# Designing a minibinder against a DUF4373 domain-containing protein

A protein surface that mixes charged, polar and nonpolar groups poses a problem of matching. A binder must cover the nonpolar parts while supplying partners for the polar groups it removes from water. The site considered here, formed by helices and loops of a DUF4373 domain-containing protein from Bacteroidales, is such a surface.

Target sequence: MARPKKLALESFPFSVEFFSDEKVIGIDGEFGSKGVLAMVLLMCAIYRSNGYFMHWNAQACVELSGETASISPELLNAVVLRLVKRGFFDRGLFNTAHVLTSKAIQRRYFAAVRRRASWHNALYVFPDVLADDARPKVTMFASD

Starting binder, 89 residues: MSLEEYLKNPVGEYPTQEIDFDPSLDPEEFLKDYLKKEGLADAELLYMNRSSDDPSIILLRFKYGNFVITFLVEGDKIIGPAPEEEDEQ

In silico complex, binder last:
């Protein structure tokens, strides 16, 4: 069986409010359309690799920037650093472990994989996103 | 500058350090003592996650006021402190 990518997603929900988000607007204002494309590339890379996080280093940056001709590694890394500074990605995990993740990324991930995922490495998981996953499903049927 | 001084007026990044750590010690108690020496005696553990792949790797996060302070234990070293201002939700 294909074991190495059990955490990966092949697709993820994309919010219809993406372009109205203040963080996206800020990136668009600072970096233009290439910065916004970089945000989309980063989301794809995260969900495609470890599902709810990815390791960030020079190799990852070069490889991801190579997926499109319009984004240089320098631009991509600048966008990553800005997203960390503005809290789109968690600063503490970035500064200690060099990982890209957030509560929002993890909430989307765990909602998408509720039936199939098992977490073999919970090191970078925020506990409050797991509390949402533990809610009784019968109650959600009745109330949502 | 001390961590306490940084948190009073946080400008720029607080530089993380490699802190020597005896892995036979309780990392929570060790880091509480570390934070006390840094002027943050009131810091409280939010949570601690241990890697299932390598049990010597542990992530700890503490709360002090509106800040979250992150440490990563890697065997006999601790990477941190990495403070950040906590946004509500």
């Amino acid at each position: 069986m294909a074991r190495p990518k059990k955490l990966a997603l092949e697709s993820f929900p994309f919010s219809v409010e993406f372009f109205s988000d203040e963080k996206v607007i800020g990136i668009d204002g600072e970096f233009g359309s290439k910065g916004v494309l970089a945000m989309v590339l980063l989301m794809c890379a995260i969900y495609r690799s470890n599902g709810y996080f990815m390791h960030w280093n020079a190799q990852a940056c070069v490889e991801l920037s190579g997926e499109t001709a319009s984004i240089s590694p320098e631009l991509l890394n600048a966008v990553v650093l800005r997203l960390v500074k503005r809290g789109f990605f968690d600063r503490g995990l970035f500064n200690t472990a060099h990982v890209l993740t957030s509560k929002a990324i993890q909430r989307r991930y765990f909602a998408a994989v509720r039936r199939r995922a098992s977490w073999h490495n919970a090191l970078y998981v925020f506990p409050d996103v797991l509390a949402d996953d533990a809610r009784p499903k019968v109650t959600m049927f009745a109330s949502d | 500058m001390s961590l306490e001084e940084y948190l009073k007026n946080p400008v720029g990044e607080y530089p993380t350090q490699e802190i020597d750590f005896d892995p036979s010690l309780d990392p929570e108690e060790f880091l509480k003592d570390y934070l006390k020496k840094e002027g943050l005696a009131d810091a409280e553990l939010l949570y601690m996650n241990r890697s299932s792949d390598d049990p010597s790797i542990i992530l700890l996060r503490f709360k002090y006021g509106n800040f979250v302070i992150t440490f990563l234990v890697e065997g006999d070293k601790i990477i941190g402190p990495a403070p950040e201002e906590e946004d509500e939700q």

All structures and outcomes here are computed, by comparing predicted interfaces, rather than measured.

The binder meets the target mainly through its β-strands. Each design is made from the running best and compared with it, beginning with the starting binder. Mutations always refer to binder residues.

## 1. Asn49Asp

Asn49, on the binder's second strand, hydrogen-bonds to the backbone of target residues Ala122, Leu123 and Val125, and rests against Leu123. If Asn49Asp is made, binding to the target is predicted to be poorer.

Asp49 touches only the target's Asn121, and the hydrogen bonds are gone. An amide can both donate and accept hydrogen bonds, whereas a carboxylate only accepts, so aspartate probably cannot satisfy this stretch of backbone. The starting binder remains the running best.

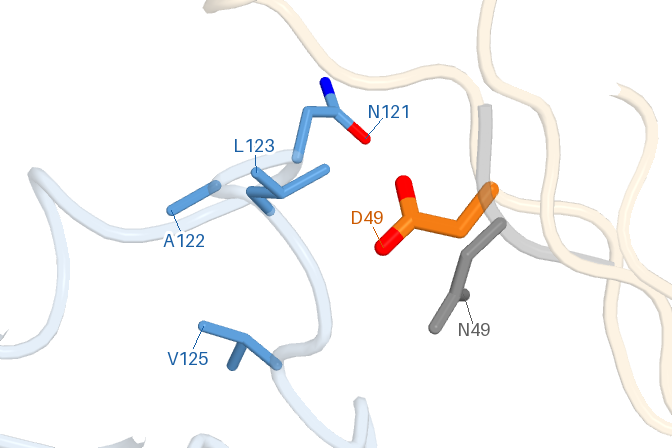
Asn49Asp beside target residues Asn121, Ala122, Leu123 and Val125, with the old side chain gray, the new one orange and the target's residues blue. Throughout, dashed lines are the polar contacts of just the one model drawn; some don't hold up in repeat predictions, and the text doesn't count them.

## 2. Arg61His+Glu84Lys

Arg61, on the third strand, forms a salt bridge with the target's Asp90. Glu84, on the sixth, lies near that same negative charge, leans on the target's Arg91, and hydrogen-bonds to the backbone of Arg91 and Gly92. In this model, Arg61His+Glu84Lys appears to leave the binder much worse at binding the target.

No reliable bound arrangement emerges, so there are no new contacts to inspect. Histidine is shorter than arginine and mostly uncharged, making loss of the salt bridge a plausible cause, but the two mutations cannot be separated here. Neither is kept.

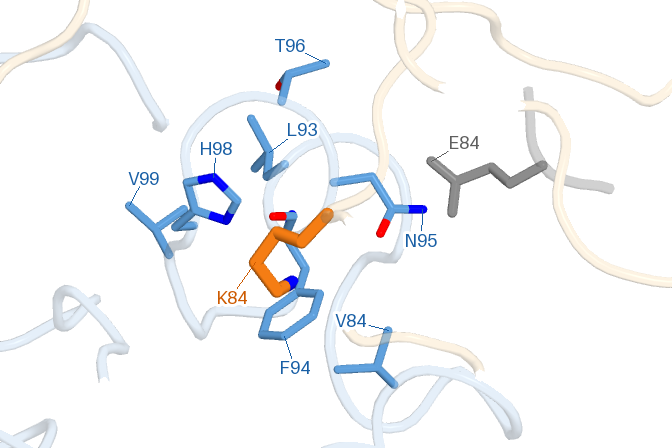
Glu84Lys laid onto the earlier design's pose, with target residues including Leu93, Phe94, Asn95 and Thr96.

## 3. Arg61Gln

This design changes only the arginine that pairs with the target's Asp90. When Arg61Gln is introduced into the running best, predicted binding declines sharply.

Again the binder cannot be placed with confidence. Glutamine can hydrogen-bond but lacks arginine's charge and reach, which suggests that the salt bridge anchors the complex. Losing Arg61 could also suffice to explain design 2. The arginine stays.

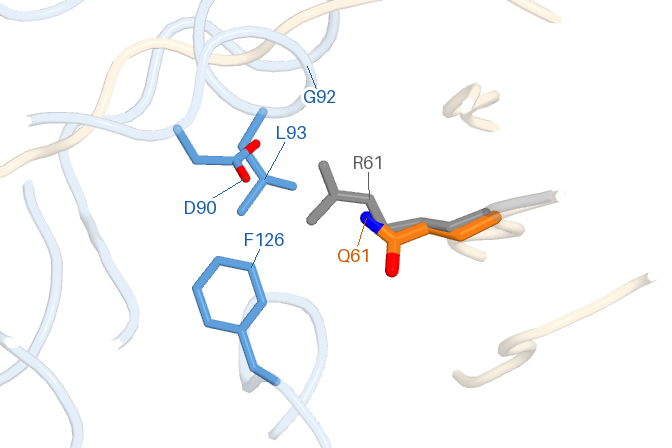
Arg61Gln laid onto the earlier design's pose, near target residues Asp90, Gly92, Leu93 and Phe126.

## 4. Tyr47Asp+Leu72Phe

Tyr47, on the second strand, lies against the target's Pro127, while Leu72, on the fourth, covers the target's Thr96 and Ala97. If Tyr47Asp+Leu72Phe is applied to the binder, binding is expected to fall steeply.

The position of the binder becomes uncertain. Aspartate puts a charge where a ring met proline, and phenylalanine may crowd the helix that leucine fitted. Either could be responsible, and both are discarded.

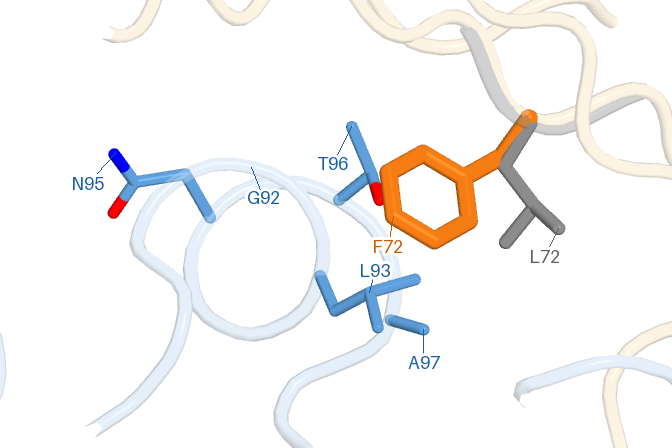
Leu72Phe laid onto the earlier design's pose, beside target residues including Thr96 and Ala97.

## 5. Gln17Glu

Gln17 sits on the first strand and has no consistent contact with the target. The prediction suggests that Gln17Glu, when placed in the running best, is favorable to binding.

Glu17 makes no consistent contact either, and the binder's Glu13 loses its hydrogen bond to the target's Asn95. The contacts therefore do not explain the gain. Gln17Glu is carried forward in the new running best.

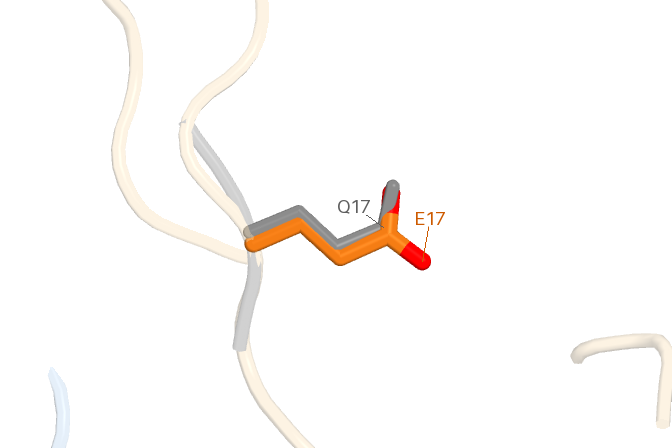
Gln17Glu, with no target residue close enough to be drawn.

## 6. Glu13Gln+Thr70Tyr

Glu13, in a binder loop, forms a salt bridge with the target's Arg91. Thr70, on the fourth strand, sits against the target's Gly92 and Thr96. If Glu13Gln+Thr70Tyr is made, modelled binding is likely to be poorer.

Gln13 hydrogen-bonds to the target's Asn95 instead, and Tyr70 hydrogen-bonds to Asp90 while touching Gly92 and Leu93. The binder shifts, and its Arg61 trades the Asp90 salt bridge for the backbone of the target's Val125. Its Asn49 loses hold of that backbone, and its Ser51 leaves the target's Leu123.

The new bonds apparently do not repay the lost ion pairs, although neither mutation can be blamed alone. The running best is unchanged.

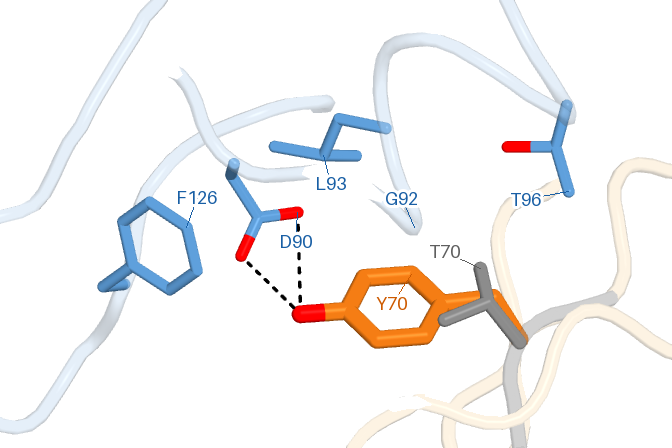
Thr70Tyr among target residues Asp90, Gly92, Leu93, Thr96 and Phe126.

## 7. Tyr47Phe+Glu84Gln

Tyr47 contacts the target's Pro127. Glu84 touches the target's Arg91 and bonds to the Gly92 backbone, with its charge still close to Asp90. In this model, Tyr47Phe+Glu84Gln appears to leave the binder better at binding the target.

Phe47 contacts the target's Phe126 as well as Pro127. Gln84 keeps the glutamate's contacts and adds a hydrogen bond to Asp90, so a likely repulsion becomes an attraction. Both changes are chemically reasonable, and this design alone cannot divide the credit. Both enter the running best, alongside Gln17Glu.

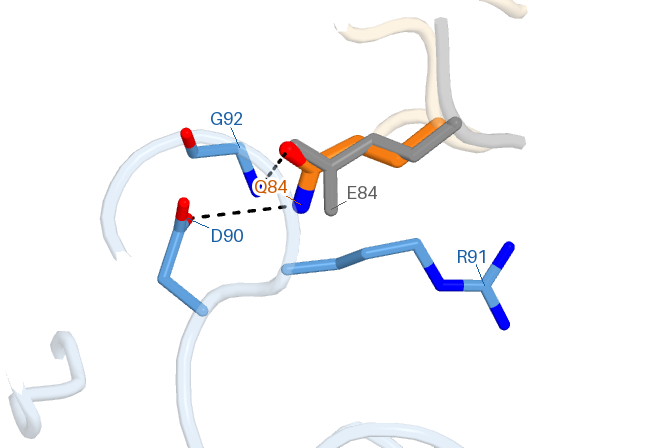
Glu84Gln beside target residues Asp90, Arg91 and Gly92.

## 8. Tyr6Phe

Tyr6, in the binder's first helix, only grazes the target's Arg91. When Tyr6Phe is introduced into the running best, predicted binding holds roughly steady.

Phe6 has no persistent target contact, and the binder's Thr16 slips off the target's Asn95. The tyrosine hydroxyl seems to contribute little at this edge of the interface. The mutation is not adopted.

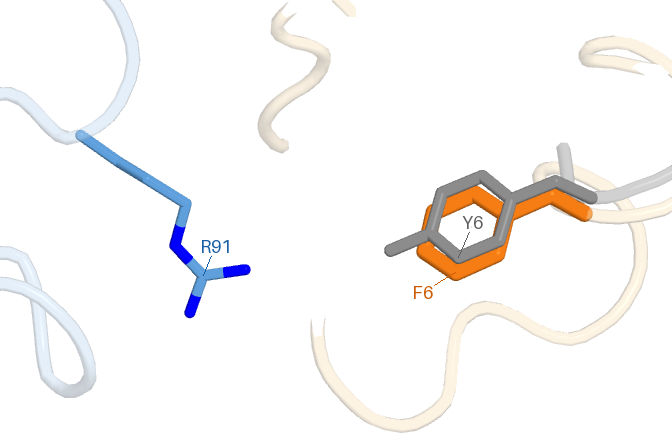
Tyr6Phe near the target's Arg91.

## 9. Asn49Glu+Ile79Arg

Asn49 lies along target residues Asn121 to Leu123 and bonds to the backbone of Ala122, Leu123 and Val125. Ile79, on the fifth strand, rests on the target's Thr96. If Asn49Glu+Ile79Arg is applied to the binder, computed binding drops substantially.

The binder moves. Glu49 touches the target's Ala122 and hydrogen-bonds to Thr139, while Arg79 stays against Thr96 and bonds to its backbone and to His98. The binder's Leu59 exchanges the target's Leu123 for Tyr124, and Phe47 leaves the target's Phe126.

As in design 1, an acid at position 49 forfeits the backbone bonds, though the bulky arginine may also contribute. Neither mutation is retained.

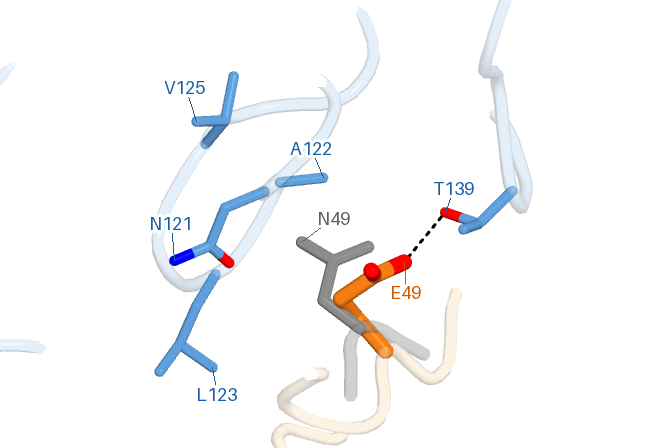
Asn49Glu with target residues Asn121, Ala122, Leu123, Val125 and Thr139.

## 10. Arg61Ser+Ile79Tyr

Here the mutations replace Arg61, the partner of the target's Asp90, and Ile79, which contacts Thr96. It seems from the prediction that Arg61Ser+Ile79Tyr, when placed in the running best, is strongly unfavorable to binding.

Ser61 finds no lasting partner, and in a shifted complex Tyr79 lies against the target's Trp119 and Pro136. The binder also loses its contacts from Thr16 to Asn95, Phe47 to Phe126, and Asn49 to the Ala122 backbone. Given design 3, removing the arginine may be explanation enough, and the tyrosine's own effect is unknown. Both are dropped.

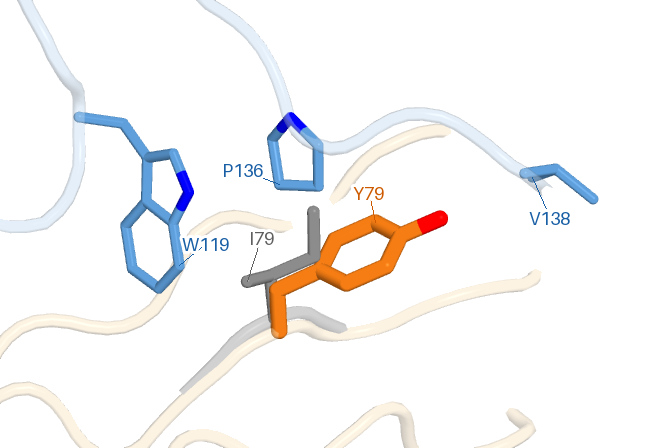
Ile79Tyr, with the old binder laid onto the new pose, near target residues Trp119, Pro136 and Val138.

## 11. Ile79Leu

Ile79, in contact with the target's Thr96, is now exchanged for its isomer. If Ile79Leu is made, binding to the target is predicted to be far poorer.

No dependable complex is obtained, so contacts cannot explain the result. Leucine branches one carbon farther from the backbone than isoleucine, and may place bulk where the interface cannot accept it. Isoleucine is retained.

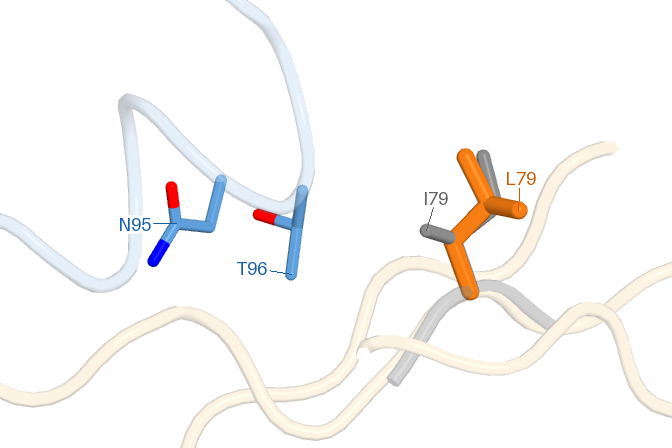
Ile79Leu laid onto the earlier design's pose, beside target residues Asn95 and Thr96.

## 12. Phe47Tyr

Phe47 lies against the target's Phe126 and Pro127, and this mutation restores its original hydroxyl. In this model, Phe47Tyr appears to leave the binder no better or worse at binding the target.

Tyr47 touches only Pro127, and the binder's Leu59 loses contact with the target's Leu123. Because this reversal costs little, the gain in design 7 probably comes mainly from Glu84Gln. The running best keeps Phe47.

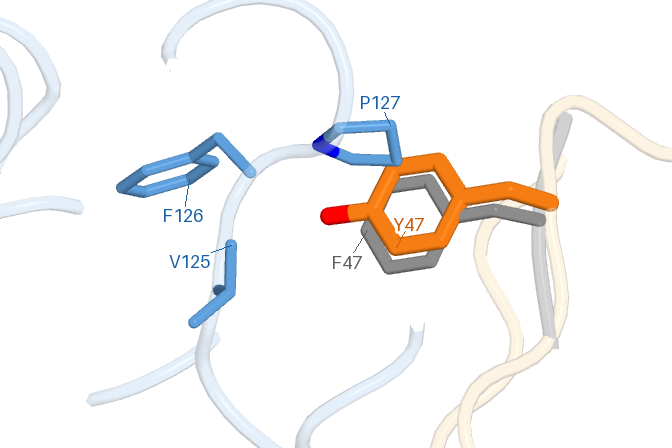
Phe47Tyr beside target residues Val125, Phe126 and Pro127.

## 13. Gln84Trp

Gln84 hydrogen-bonds to the target's Asp90 and the Gly92 backbone, and leans on Arg91. When Gln84Trp is introduced into the running best, modelled binding declines.

Trp84 rests against the target's Gly87 and Arg91 but makes neither hydrogen bond. A large ring seems a poor substitute for a well-placed amide at this polar patch. Glutamine stays.

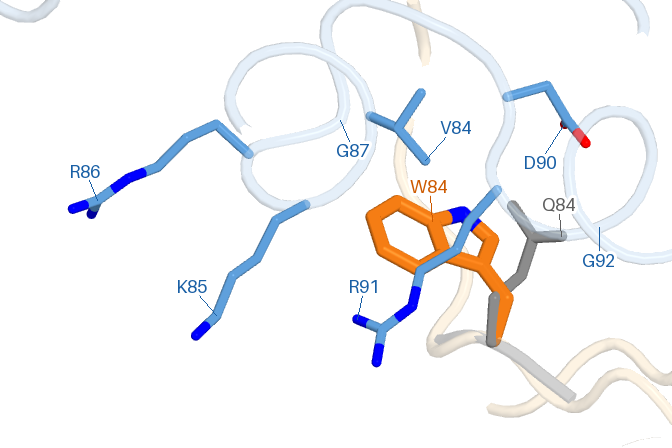
Gln84Trp with target residues including Gly87, Asp90, Arg91 and Gly92.

## 14. Phe47Lys

The ring that covers the target's Phe126 and Pro127 is replaced with a flexible, charged chain. If Phe47Lys is applied to the binder, binding is expected to go down.

Lys47 still touches Pro127 and reaches the backbone of the target's His120, while the binder's Arg61 now contacts Phe126. Elsewhere, the binder loses the contacts of Thr16 with Asn95 and Gln84 with Arg91, and the bond from Asn49 to the Leu123 backbone. Lysine probably fits this nonpolar patch less well than a ring does, and it is not kept.

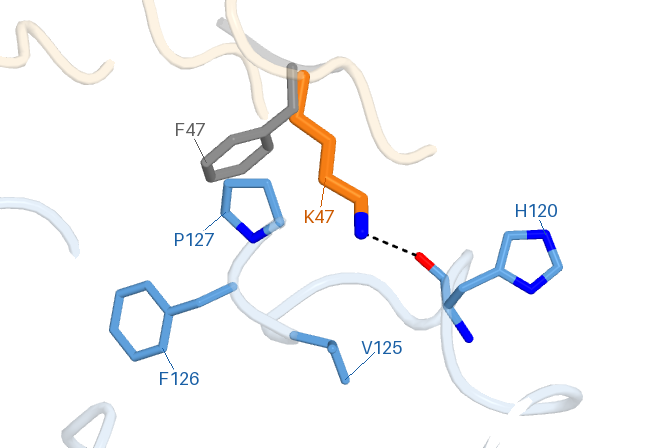
Phe47Lys among target residues His120, Val125, Phe126 and Pro127.

## 15. Phe47Trp

The same phenylalanine, against the target's Phe126 and Pro127, now becomes a larger aromatic residue. It seems that Phe47Trp, when placed in the running best, is inconsequential for predicted binding.

Trp47 contacts the same target residues. Since phenylalanine, tyrosine and tryptophan perform similarly, an aromatic face appears to matter more than its exact size. Phe47 remains.

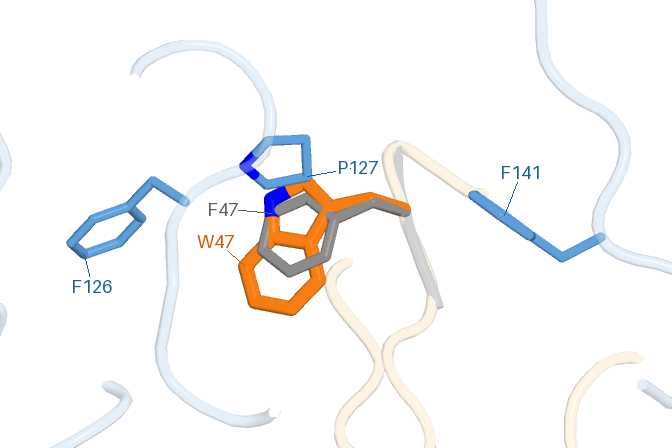
Phe47Trp, with the old binder laid onto the new pose, near target residues Phe126, Pro127 and Phe141.

## 16. Ile79Ala

Ile79, resting on the target's Thr96, is trimmed to a methyl group. If Ile79Ala is made, computed binding is likely to be comparable.

Ala79 still touches Thr96, although the binder's Thr16 loses contact with the target's Asn95. Isoleucine's extra carbons evidently add little, so the result with leucine more plausibly reflects misplaced bulk than lost packing. The running best is unchanged.

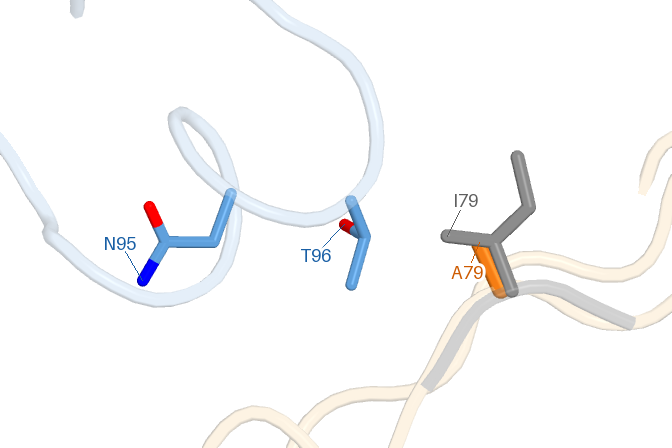
Ile79Ala beside target residues Asn95 and Thr96.

## The best design and what the target wants

The best design overall is design 7, which carries Gln17Glu+Tyr47Phe+Glu84Gln. Its interface is confidently modelled, and it is predicted to bind far better than the starting binder.

Final sequence: MSLEEYLKNPVGEYPTEEIDFDPSLDPEEFLKDYLKKEGLADAELLFMNRSSDDPSIILLRFKYGNFVITFLVEGDKIIGPAPQEEDEQ

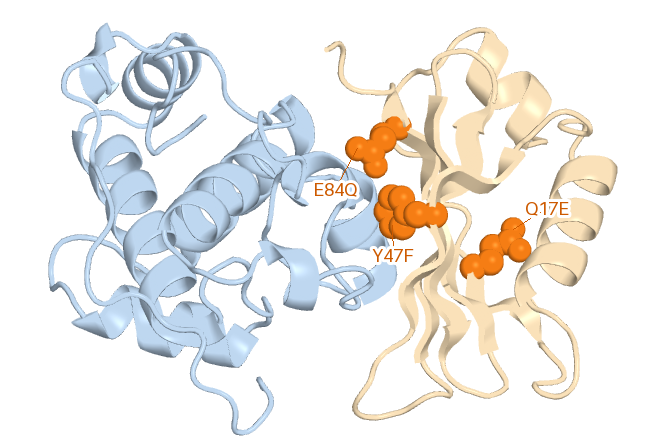
The whole final complex, with the target pale blue, the binder pale orange and the side chains that differ from the start as orange spheres.

The predictions favor a binder that satisfies the target's Asp90 with arginine at position 61 and a neutral amide at position 84. They favor asparagine at 49, to pair with the backbone of the target's Ala122, Leu123 and Val125, and an aromatic ring at 47 against Pro127. At 79, isoleucine or alanine suits the target's Thr96. Glutamate is preferred to glutamine at 17, for reasons the contacts do not reveal.

Other contacts support this core but are not tested individually. The binder's Glu13 and Asp53 pair with the target's Arg91 and Arg3, its Ile57 and Leu59 cover Leu123, and its Thr70 and Leu72 lie against Thr96.

The predictions argue against replacing Arg61, and against an acid at 49, lysine at 47, leucine at 79, and glutamate or tryptophan at 84. Throughout, they favor preserving the polar partners of Asp90 and the exposed loop backbone over gaining new contacts at their expense.